# Mutating a minibinder against a Streptomyces crystallin-like protein

An isoleucine stands out from a strand of the target, with an aspartate beside it and arginines on nearby strands. The target is a killer toxin-like beta/gamma crystallin domain-containing protein from Streptomyces, possibly a single domain of it, and the binder is a helical minibinder of 92 residues.

Target sequence: MKVWHNSGKNTACFANAGVQDVDLPNAVKVSSGNNRIRFVVGGDIYTLDKWATKVDVEGQNKKLTRLRIF

Starting binder: SPDGEDLAARAQDMLREVKARLSSSEDRRIIDSYKARLADAVRKDDVAAARRVLDELLKKHGSLLGDEGRRLQRIRNQLEVLEKAAAAAASQ

This is the structural model for those sequences.
Amino acid sequence: MKVWHNSGKNTACFANAGVQDVDLPNAVKVSSGNNRIRFVVGGDIYTLDKWATKVDVEGQNKKLTRLRIF
Amino acid sequence: SPDGEDLAARAQDMLREVKARLSSSEDRRIIDSYKARLADAVRKDDVAAARRVLDELLKKHGSLLGDEGRRLQRIRNQLEVLEKAAAAAASQ
């Protein structure tokens, strides 16, 4: 799982299955990689199948706060 | 709980379908507020909160929901089953 955040200026990578609480402001793009994922960004919950990318991630404040790698 | 998360995510998918059919800015804002409350419940891993969000939505704004109203009622009922199972386990 890869998250482009801080309006695309920063990236964070997550490889471990399970749940994490995070603080990734201005998340704009998320890629799942080799695993199905779920994440909370602003006021939205998204689920991505493996090898998928979500661009223009929309939420009230676009902060990614919780993720699950399956 | 991954089952509670899945139910809340499916509820948001139904609310995206509802929002896409609404022409009123106020009605779309109402739907967005319930979506945000579901996301907050997931953020807190709080199945009871997610169930209460759907209860209020169905009671106060059922007229906005159209065909998705029945689907949302089923999701709410499934959240209640998970909530009751968690309460039963805690009392043993």
């Amino acid at each position: 799982m890869k998250v482009w955040h801080n309006s695309g200026k920063n990236t964070a990578c997550f490889a471990n299955a399970g749940v994490q609480d995070v603080d990734l402001p201005n998340a704009v793009k998320v890629s799942s990689g080799n695993n199905r994922i779920r994440f909370v960004v602003g006021g939205d919950i998204y689920t991505l199948d493996k090898w998928a990318t979500k661009v223009d991630v929309e939420g009230q404040n676009k902060k990614l706060t919780r993720l699950r790698i399956f | 709980s991954p089952d509670g998360e899945d139910l809340a995510a499916r509820a948001q998918d139904m609310l995206r379908e509802v929002k896409a059919r609404l022409s009123s800015s106020e009605d779309r804002r109402i739907i967005d507020s319930y979506k945000a409350r579901l996301a907050d419940a997931v953020r807190k891993d709080d199945v009871a909160a997610a169930r209460r969000v759907l209860d209020e939505l169905l009671k106060k704004h059922g007229s906005l929901l159209g065909d998705e109203g029945r689907r949302l009622q089923r999701i709410r009922n499934q959240l209640e089953v998970l909530e009751k199972a968690a309460a039963a386990a805690a009392s043993q």

Every binding verdict here, like every structure, comes from a computed prediction and not from measurement. Each variant is made from and compared with the working design, meaning the best one so far. Residues belong to the binder unless marked as the target's.

1. How would binding to the target shift if the binder took on A39→G? Prediction: It would probably weaken. A39, in helix 2, rests against target G43, whereas glycine only grazes target V40, G43 and I45. The salt bridge from E5 to target R66 and the hydrogen bond from R43 to target T65 also disappear. Removing the methyl group may loosen both the fit and the helix. A39 stays.

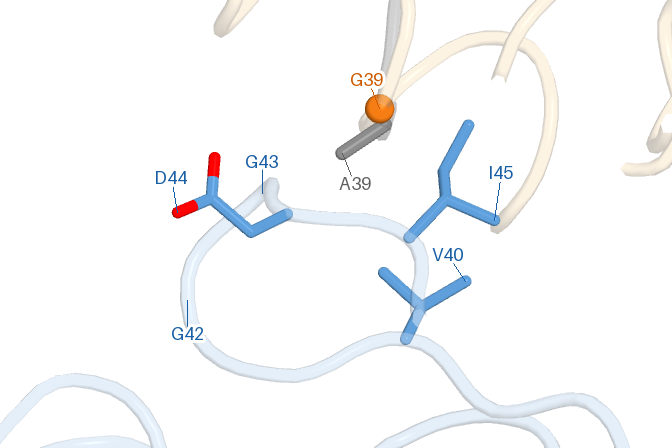
A39→G near target V40, G43 and I45, with the old side chain gray, the new one orange and target residues blue. The close-ups each come from a single predicted structure, whose polar contacts are dashed; a bond that most other predictions lack is treated as absent in the text.

2. Does R16→F make the binder–target association less stable? Prediction: Yes, it is expected to become far less stable. R16, in helix 1, forms a salt bridge with target D44, and with phenylalanine there the binder cannot be placed reliably. An uncharged ring cannot pair with a carboxylate, which plausibly explains the loss. R16 stays.

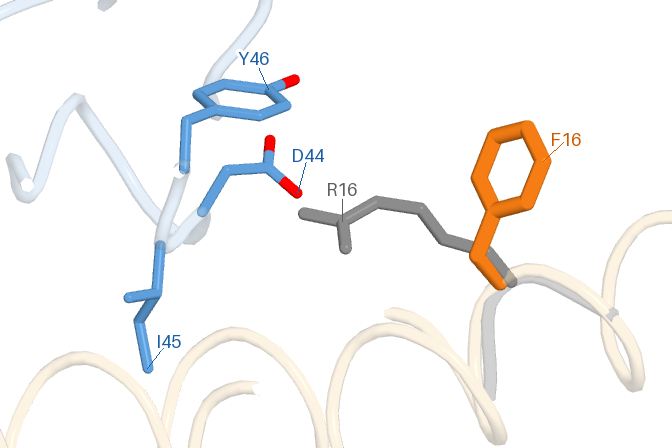
R16→F, overlaid on the earlier design's pose, with target D44, I45 and Y46.

3. Can I order L38→K without worrying about losing binding? Prediction: No, binding likely drops sharply. L38, in helix 2, only brushes target I45, yet the variant has no dependable binding pose. So slight a contact does not explain this. The leucine may support the binder's own core, where a charge would be costly. L38 is retained.

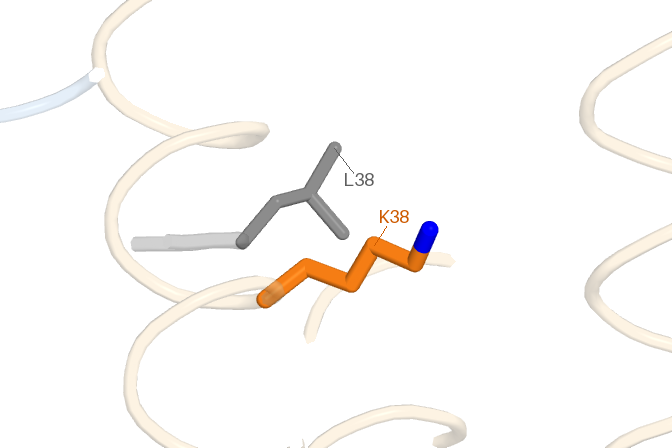
L38→K, overlaid on the earlier design's pose, with no target residue close enough to draw.

4. How would binding shift if the binder took on S1→T? Prediction: It would likely weaken. Either residue, at the tip of the opening loop, makes only glancing contact with target R68. Elsewhere, D6 gains a salt bridge to target R36 while R43 loses its hydrogen bond to target T65. These mixed changes offer no clear cause, and the starting design stands.

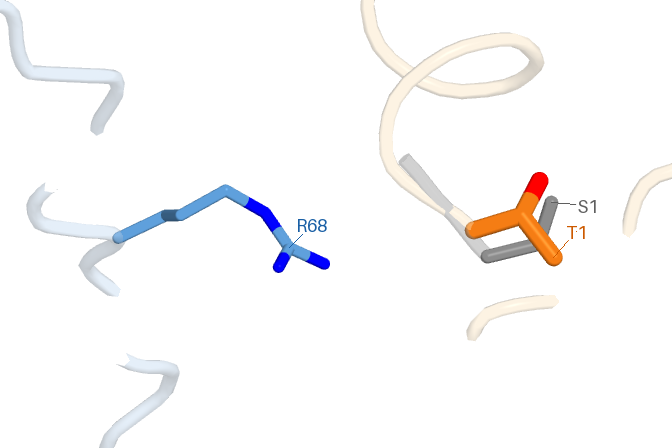
S1→T beside target R68.

5. Do D6→E and Q12→N together make the association less stable? Prediction: No, the modelled association becomes more stable. Both sit in helix 1. The longer E6 keeps the salt bridge to target R38, lies against that residue and reaches target R36 for another. N12 does what glutamine did, hydrogen bonding to the backbone of target G43 and I45 and touching target D44 and I45. A9 gains contact with target R38, while V42 loses contact with target V40. Glutamate's reach may help, but neither mutation is tested alone. Both enter the working design.

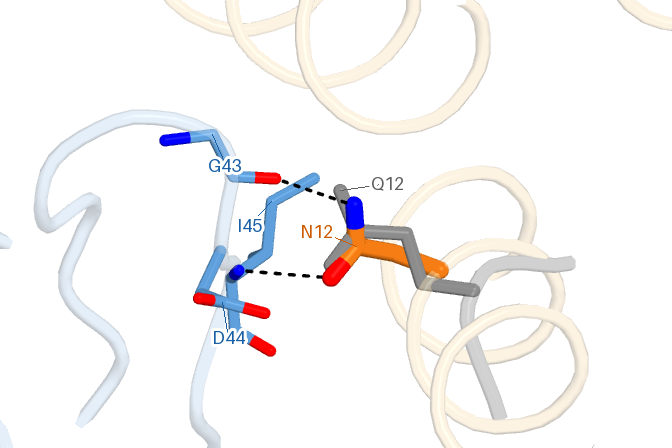
Q12→N with target G43, D44 and I45.

6. Can I order E5→F with R43→L without risking binding? Prediction: No, binding likely falls a long way. In helix 1, F5 gives up glutamate's salt bridges to target R38 and R68, still lying against both and adding target V40 and I45. In helix 2, R43 touches target V40 and has a backbone hydrogen bond to target R66, whereas L43 simply leans on target T65 and R66. R16 also leaves target Y46. The new packing apparently fails to repay the lost polar contacts in this setting, and the pair is set aside.

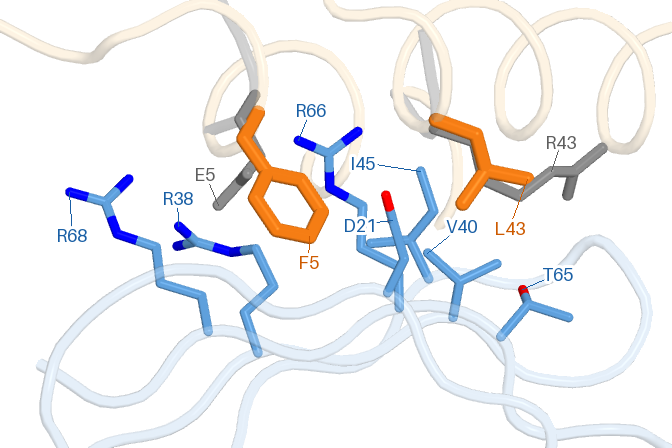
E5→F and R43→L with target R38, V40, I45, T65, R66 and R68.

7. How would binding shift with E5→D and R16→Y? Prediction: It would likely weaken greatly. No trustworthy pose emerges for these helix 1 mutations. In the working design, R16 pairs with target D44, hydrogen bonds to the backbone of target I45 and lies against target Y46. Tyrosine lacks its charge, echoing variant 2, though the shorter D5 might also struggle to reach target R38 and R68. Neither is kept.

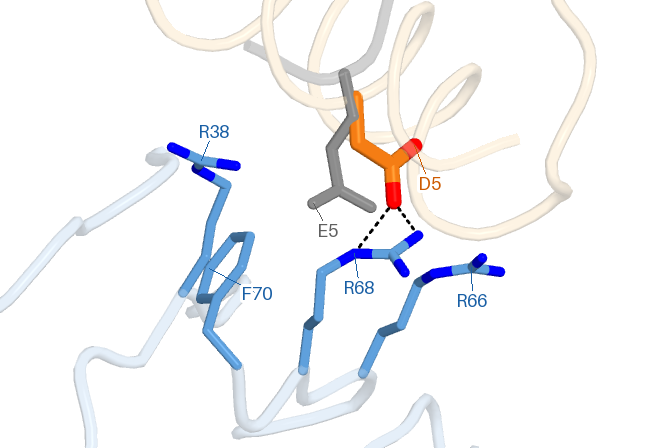
E5→D with target R38, R66, R68 and F70.

8. Do E5→F, A36→L and R43→L make the association less stable? Prediction: Yes, it is expected to be much less stable. This is variant 6 plus a larger side chain at A36, a helix 2 residue that just skims target G43. The extra leucine brings no rescue, and without a credible pose there are no new contacts to interpret. The working design is unchanged.

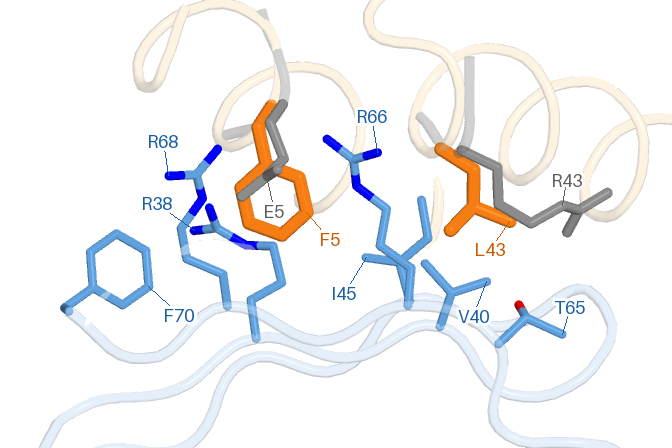
R43→L and E5→F, overlaid on the earlier design's pose, with target R38, V40, I45, T65, R66 and R68.

9. Can I order E5→F, S33→E and R43→L without worrying about binding? Prediction: No, binding likely drops steeply. Position 33, in helix 2, has no lasting target contact as either residue. F5 again trades salt bridges for packing, and L43 meets target T65 and R66 with the backbone hydrogen bond intact. E6 loses its salt bridges to target R36 and R38, and R16 leaves target Y46. Lost charge pairing may contribute, and none of these is carried forward.

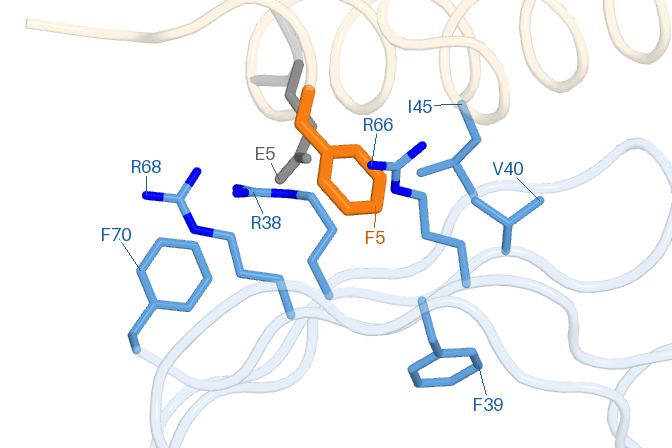
E5→F with target R38, F39, V40, I45, R66 and R68.

10. How would binding shift if the binder took on E5→F, S25→G and R43→L? Prediction: It would probably weaken a great deal. Position 25, in helix 2, makes no consistent target contact before or after. F5 spreads over target R38, V40, I45, R66 and R68, and L43 touches target V40 and T65. However, the salt bridges from positions 5 and 6 vanish, as does the hydrogen bond from N12 to target G43. Those losses may outweigh the packing, and the working design stands.

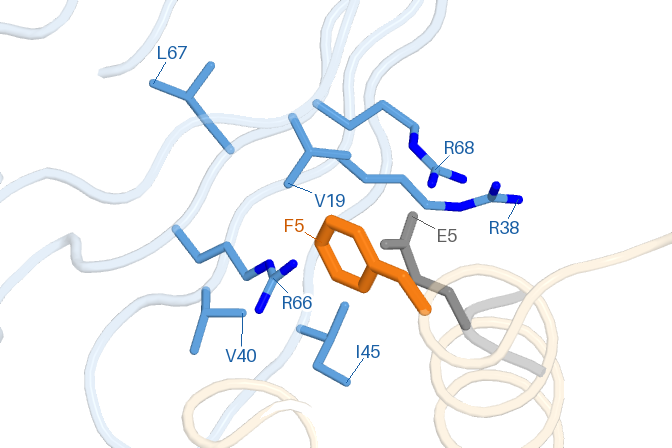
E5→F with target R38, V40, I45, R66, L67 and R68.

11. Do P2→Q and A36→L make the association less stable? Prediction: No, computed stability is about the same. In the opening loop, P2 scarcely reaches target R38 and R68, while Q2 settles against target F70. L36 makes fuller contact with target G43 than alanine does and extends to target Q60. The added contacts bring no evident net gain, so the pair is not adopted.

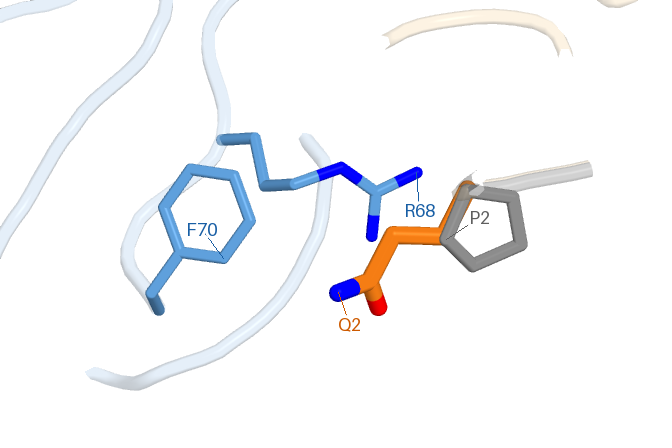
P2→Q with target R68 and F70.

12. Can I order G4→L, E5→F and A36→L without worrying about losing binding? Prediction: Yes, binding should improve. F5 now nestles among target R38, F39, V40, I45, R66, L67 and R68, where nonpolar side chains and arginine stems can accommodate a ring. L36 and K35 rest on target G43, D3 gains a salt bridge to target R68, and V42 takes over from R43 in making a backbone hydrogen bond to target R66. E6 loses its bridge to target R36, and V42 leaves target I45. Position 4 has no steady target contact either way, but replacing a flexible glycine may firm up the start of helix 1 and help seat F5. All three mutations join the working design.

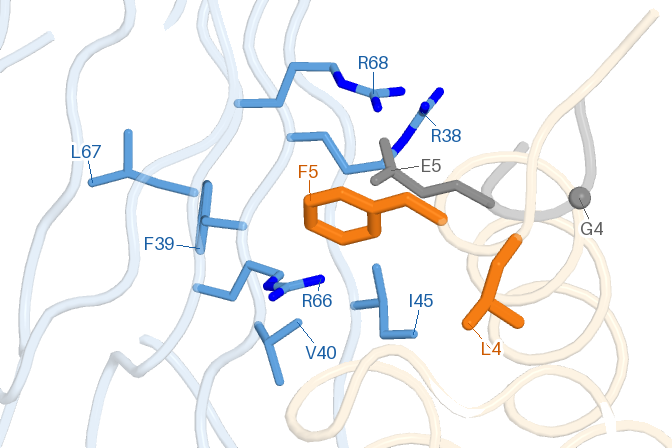
E5→F and G4→L with target R38, F39, V40, I45, R66, L67 and R68.

13. How would binding shift if the binder now took on R43→L? Prediction: It would probably strengthen. Both residues lie against target T65, so the contacts alone do not explain the gain. Removing a positive charge near target R66 may help, now that R43 no longer makes a hydrogen bond. This sequence differs from variant 8 only by G4→L, so that mutation separates a poor result from a good one despite having no steady contact of its own. L43 is carried forward.

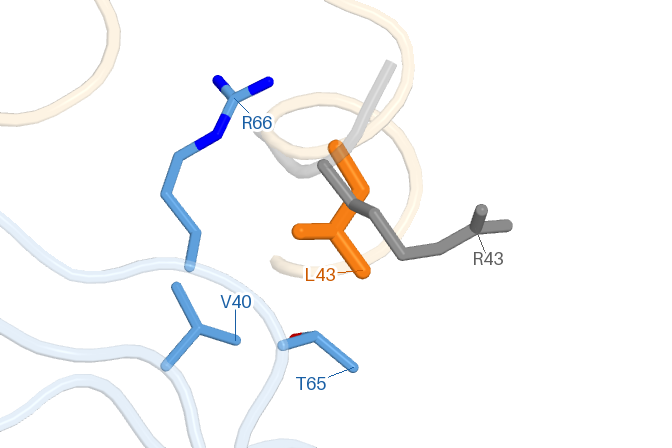
R43→L with target V40, T65 and R66.

14. Do E6→D, N12→I and Q73→L make the association less stable? Prediction: Yes, it is modelled as far less stable. D6 exchanges packing against target R38 for salt bridges to target R38 and R68. I12 still touches target I45, but its nonpolar side chain cannot hydrogen bond to the backbone of target G43 and I45. Position 73, in helix 4, has no regular target contact in either form. Losing the amide at position 12 is the likeliest cause, though it is not isolated. None is kept.

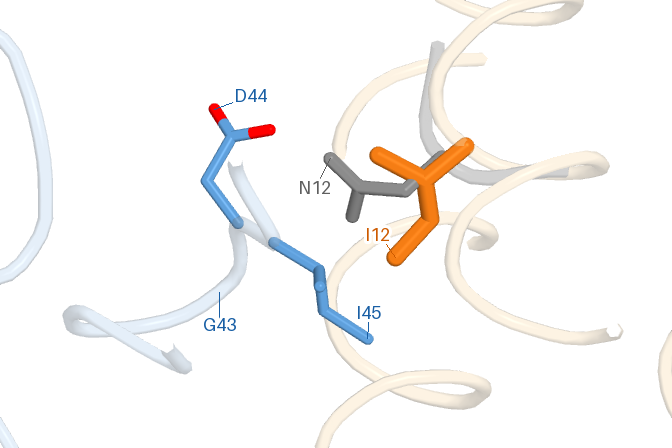
N12→I with target G43, D44 and I45.

15. Can I order F5→R without risking binding? Prediction: No, binding likely drops severely. F5 fills a patch lined by target R38, F39, V40, I45, R66 and R68, and the arginine variant finds no convincing pose. It probably both sacrifices the ring's packing and brings a positive charge among the target's arginines. F5 stays.

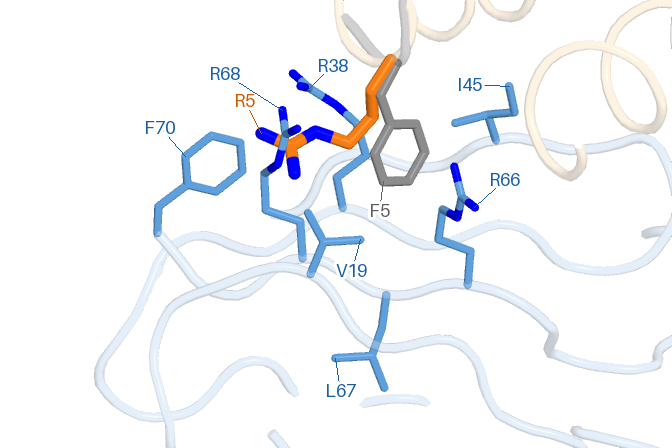
F5→R, overlaid on the earlier design's pose, with target R38, I45, R66 and R68.

16. How would binding shift with D3→S and A8→G? Prediction: It would likely become much weaker. The binder's placement is uncertain, so only the old contacts offer clues. Serine cannot replace the salt bridge from loop residue D3 to target R68. A8 hardly meets target I45, but glycine there could destabilize helix 1. Either mutation or both may be responsible, and neither is adopted.

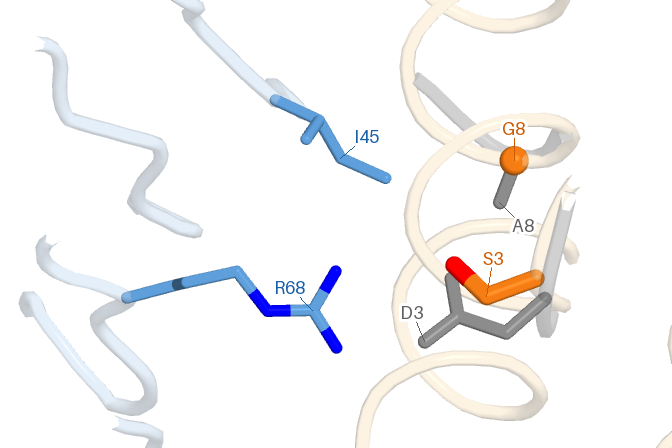
D3→S and A8→G, overlaid on the earlier design's pose, with target I45 and R68.

17. Do A8→L and V42→A make the association less stable? Prediction: Yes, a large loss of stability is expected. No reliable pose is found. Leucine may crowd the space where helix 1 approaches target I45. In helix 2, V42 bonds to target R66 through its backbone, which alanine could also do, so any cost there may lie in side-chain packing. The effects cannot be separated, and A8 and V42 remain.

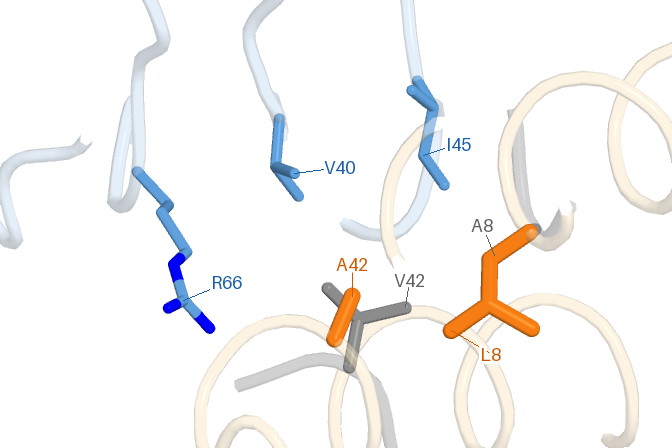
V42→A and A8→L with target V40, I45 and R66.

18. Can I order D3→E with A9→W without worrying about losing binding? Prediction: No, binding likely falls sharply. In helix 1, W9 keeps alanine's contacts with target R38 and I45 and adds packing and a hydrogen bond to target T47. E6 also regains a salt bridge to target R38, but E3 loses the one to target R68. That loss, or strain from the bulky tryptophan, may outweigh the additions. Neither mutation is kept.

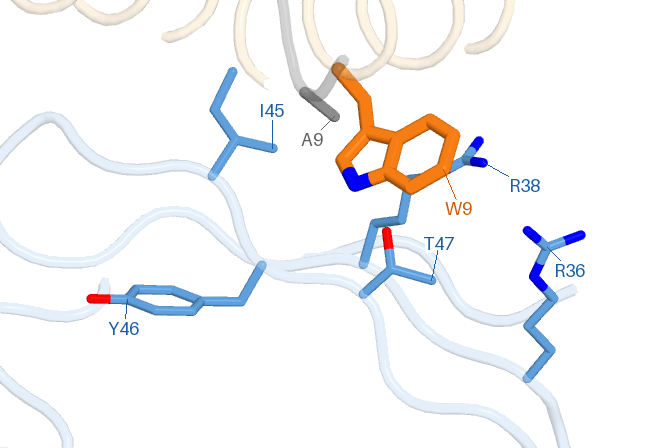
A9→W with target R36, R38, I45, Y46 and T47.

The best design overall is variant 13, which is predicted to bind far better than the start and has a confidently modelled interface. It carries G4→L, E5→F, D6→E, Q12→N, A36→L and R43→L.

Final binder: SPDLFELAARANDMLREVKARLSSSEDRRIIDSYKLRLADAVLKDDVAAARRVLDELLKKHGSLLGDEGRRLQRIRNQLEVLEKAAAAAASQ

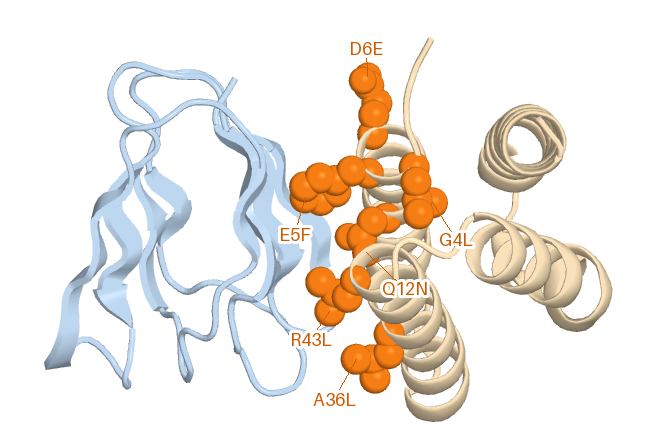
The whole final complex, with the target pale blue, the binder pale orange and side chains that differ from the start as orange spheres.

Against this target, the predictions favor a nonpolar anchor flanked by polar contacts, mostly from helix 1. Phenylalanine at position 5 covers target V40 and I45 and the surrounding arginines, although it appears in improved designs only alongside L4 and L36. Position 12 suits an amide that can hydrogen bond to the backbone of target G43 and I45, and position 16 an arginine facing target D44. The favored design also has aspartate at position 3 for target R68, with E6 and the small A9 against target R38.

From helix 2, the predictions favor A39 and L36 against target G43, and leucine at position 43 against target T65 once L4, F5 and L36 are in place. V42 supplies a backbone hydrogen bond to target R66. K35 and loop residue D45 pair with target D44 and R66 respectively, though neither is tested by mutation.

The predictions argue against a positive charge at position 5 or 38, an aromatic ring at 16, and glycine at 39 or, in the final setting, at 4. Less certainly, because the mutations come in combination, they disfavor a nonpolar residue at 12, replacing D3, A8 or V42, and bulk at 9. Extra contacts do not by themselves improve predicted binding, and a mutation that fares poorly in one setting can help in another.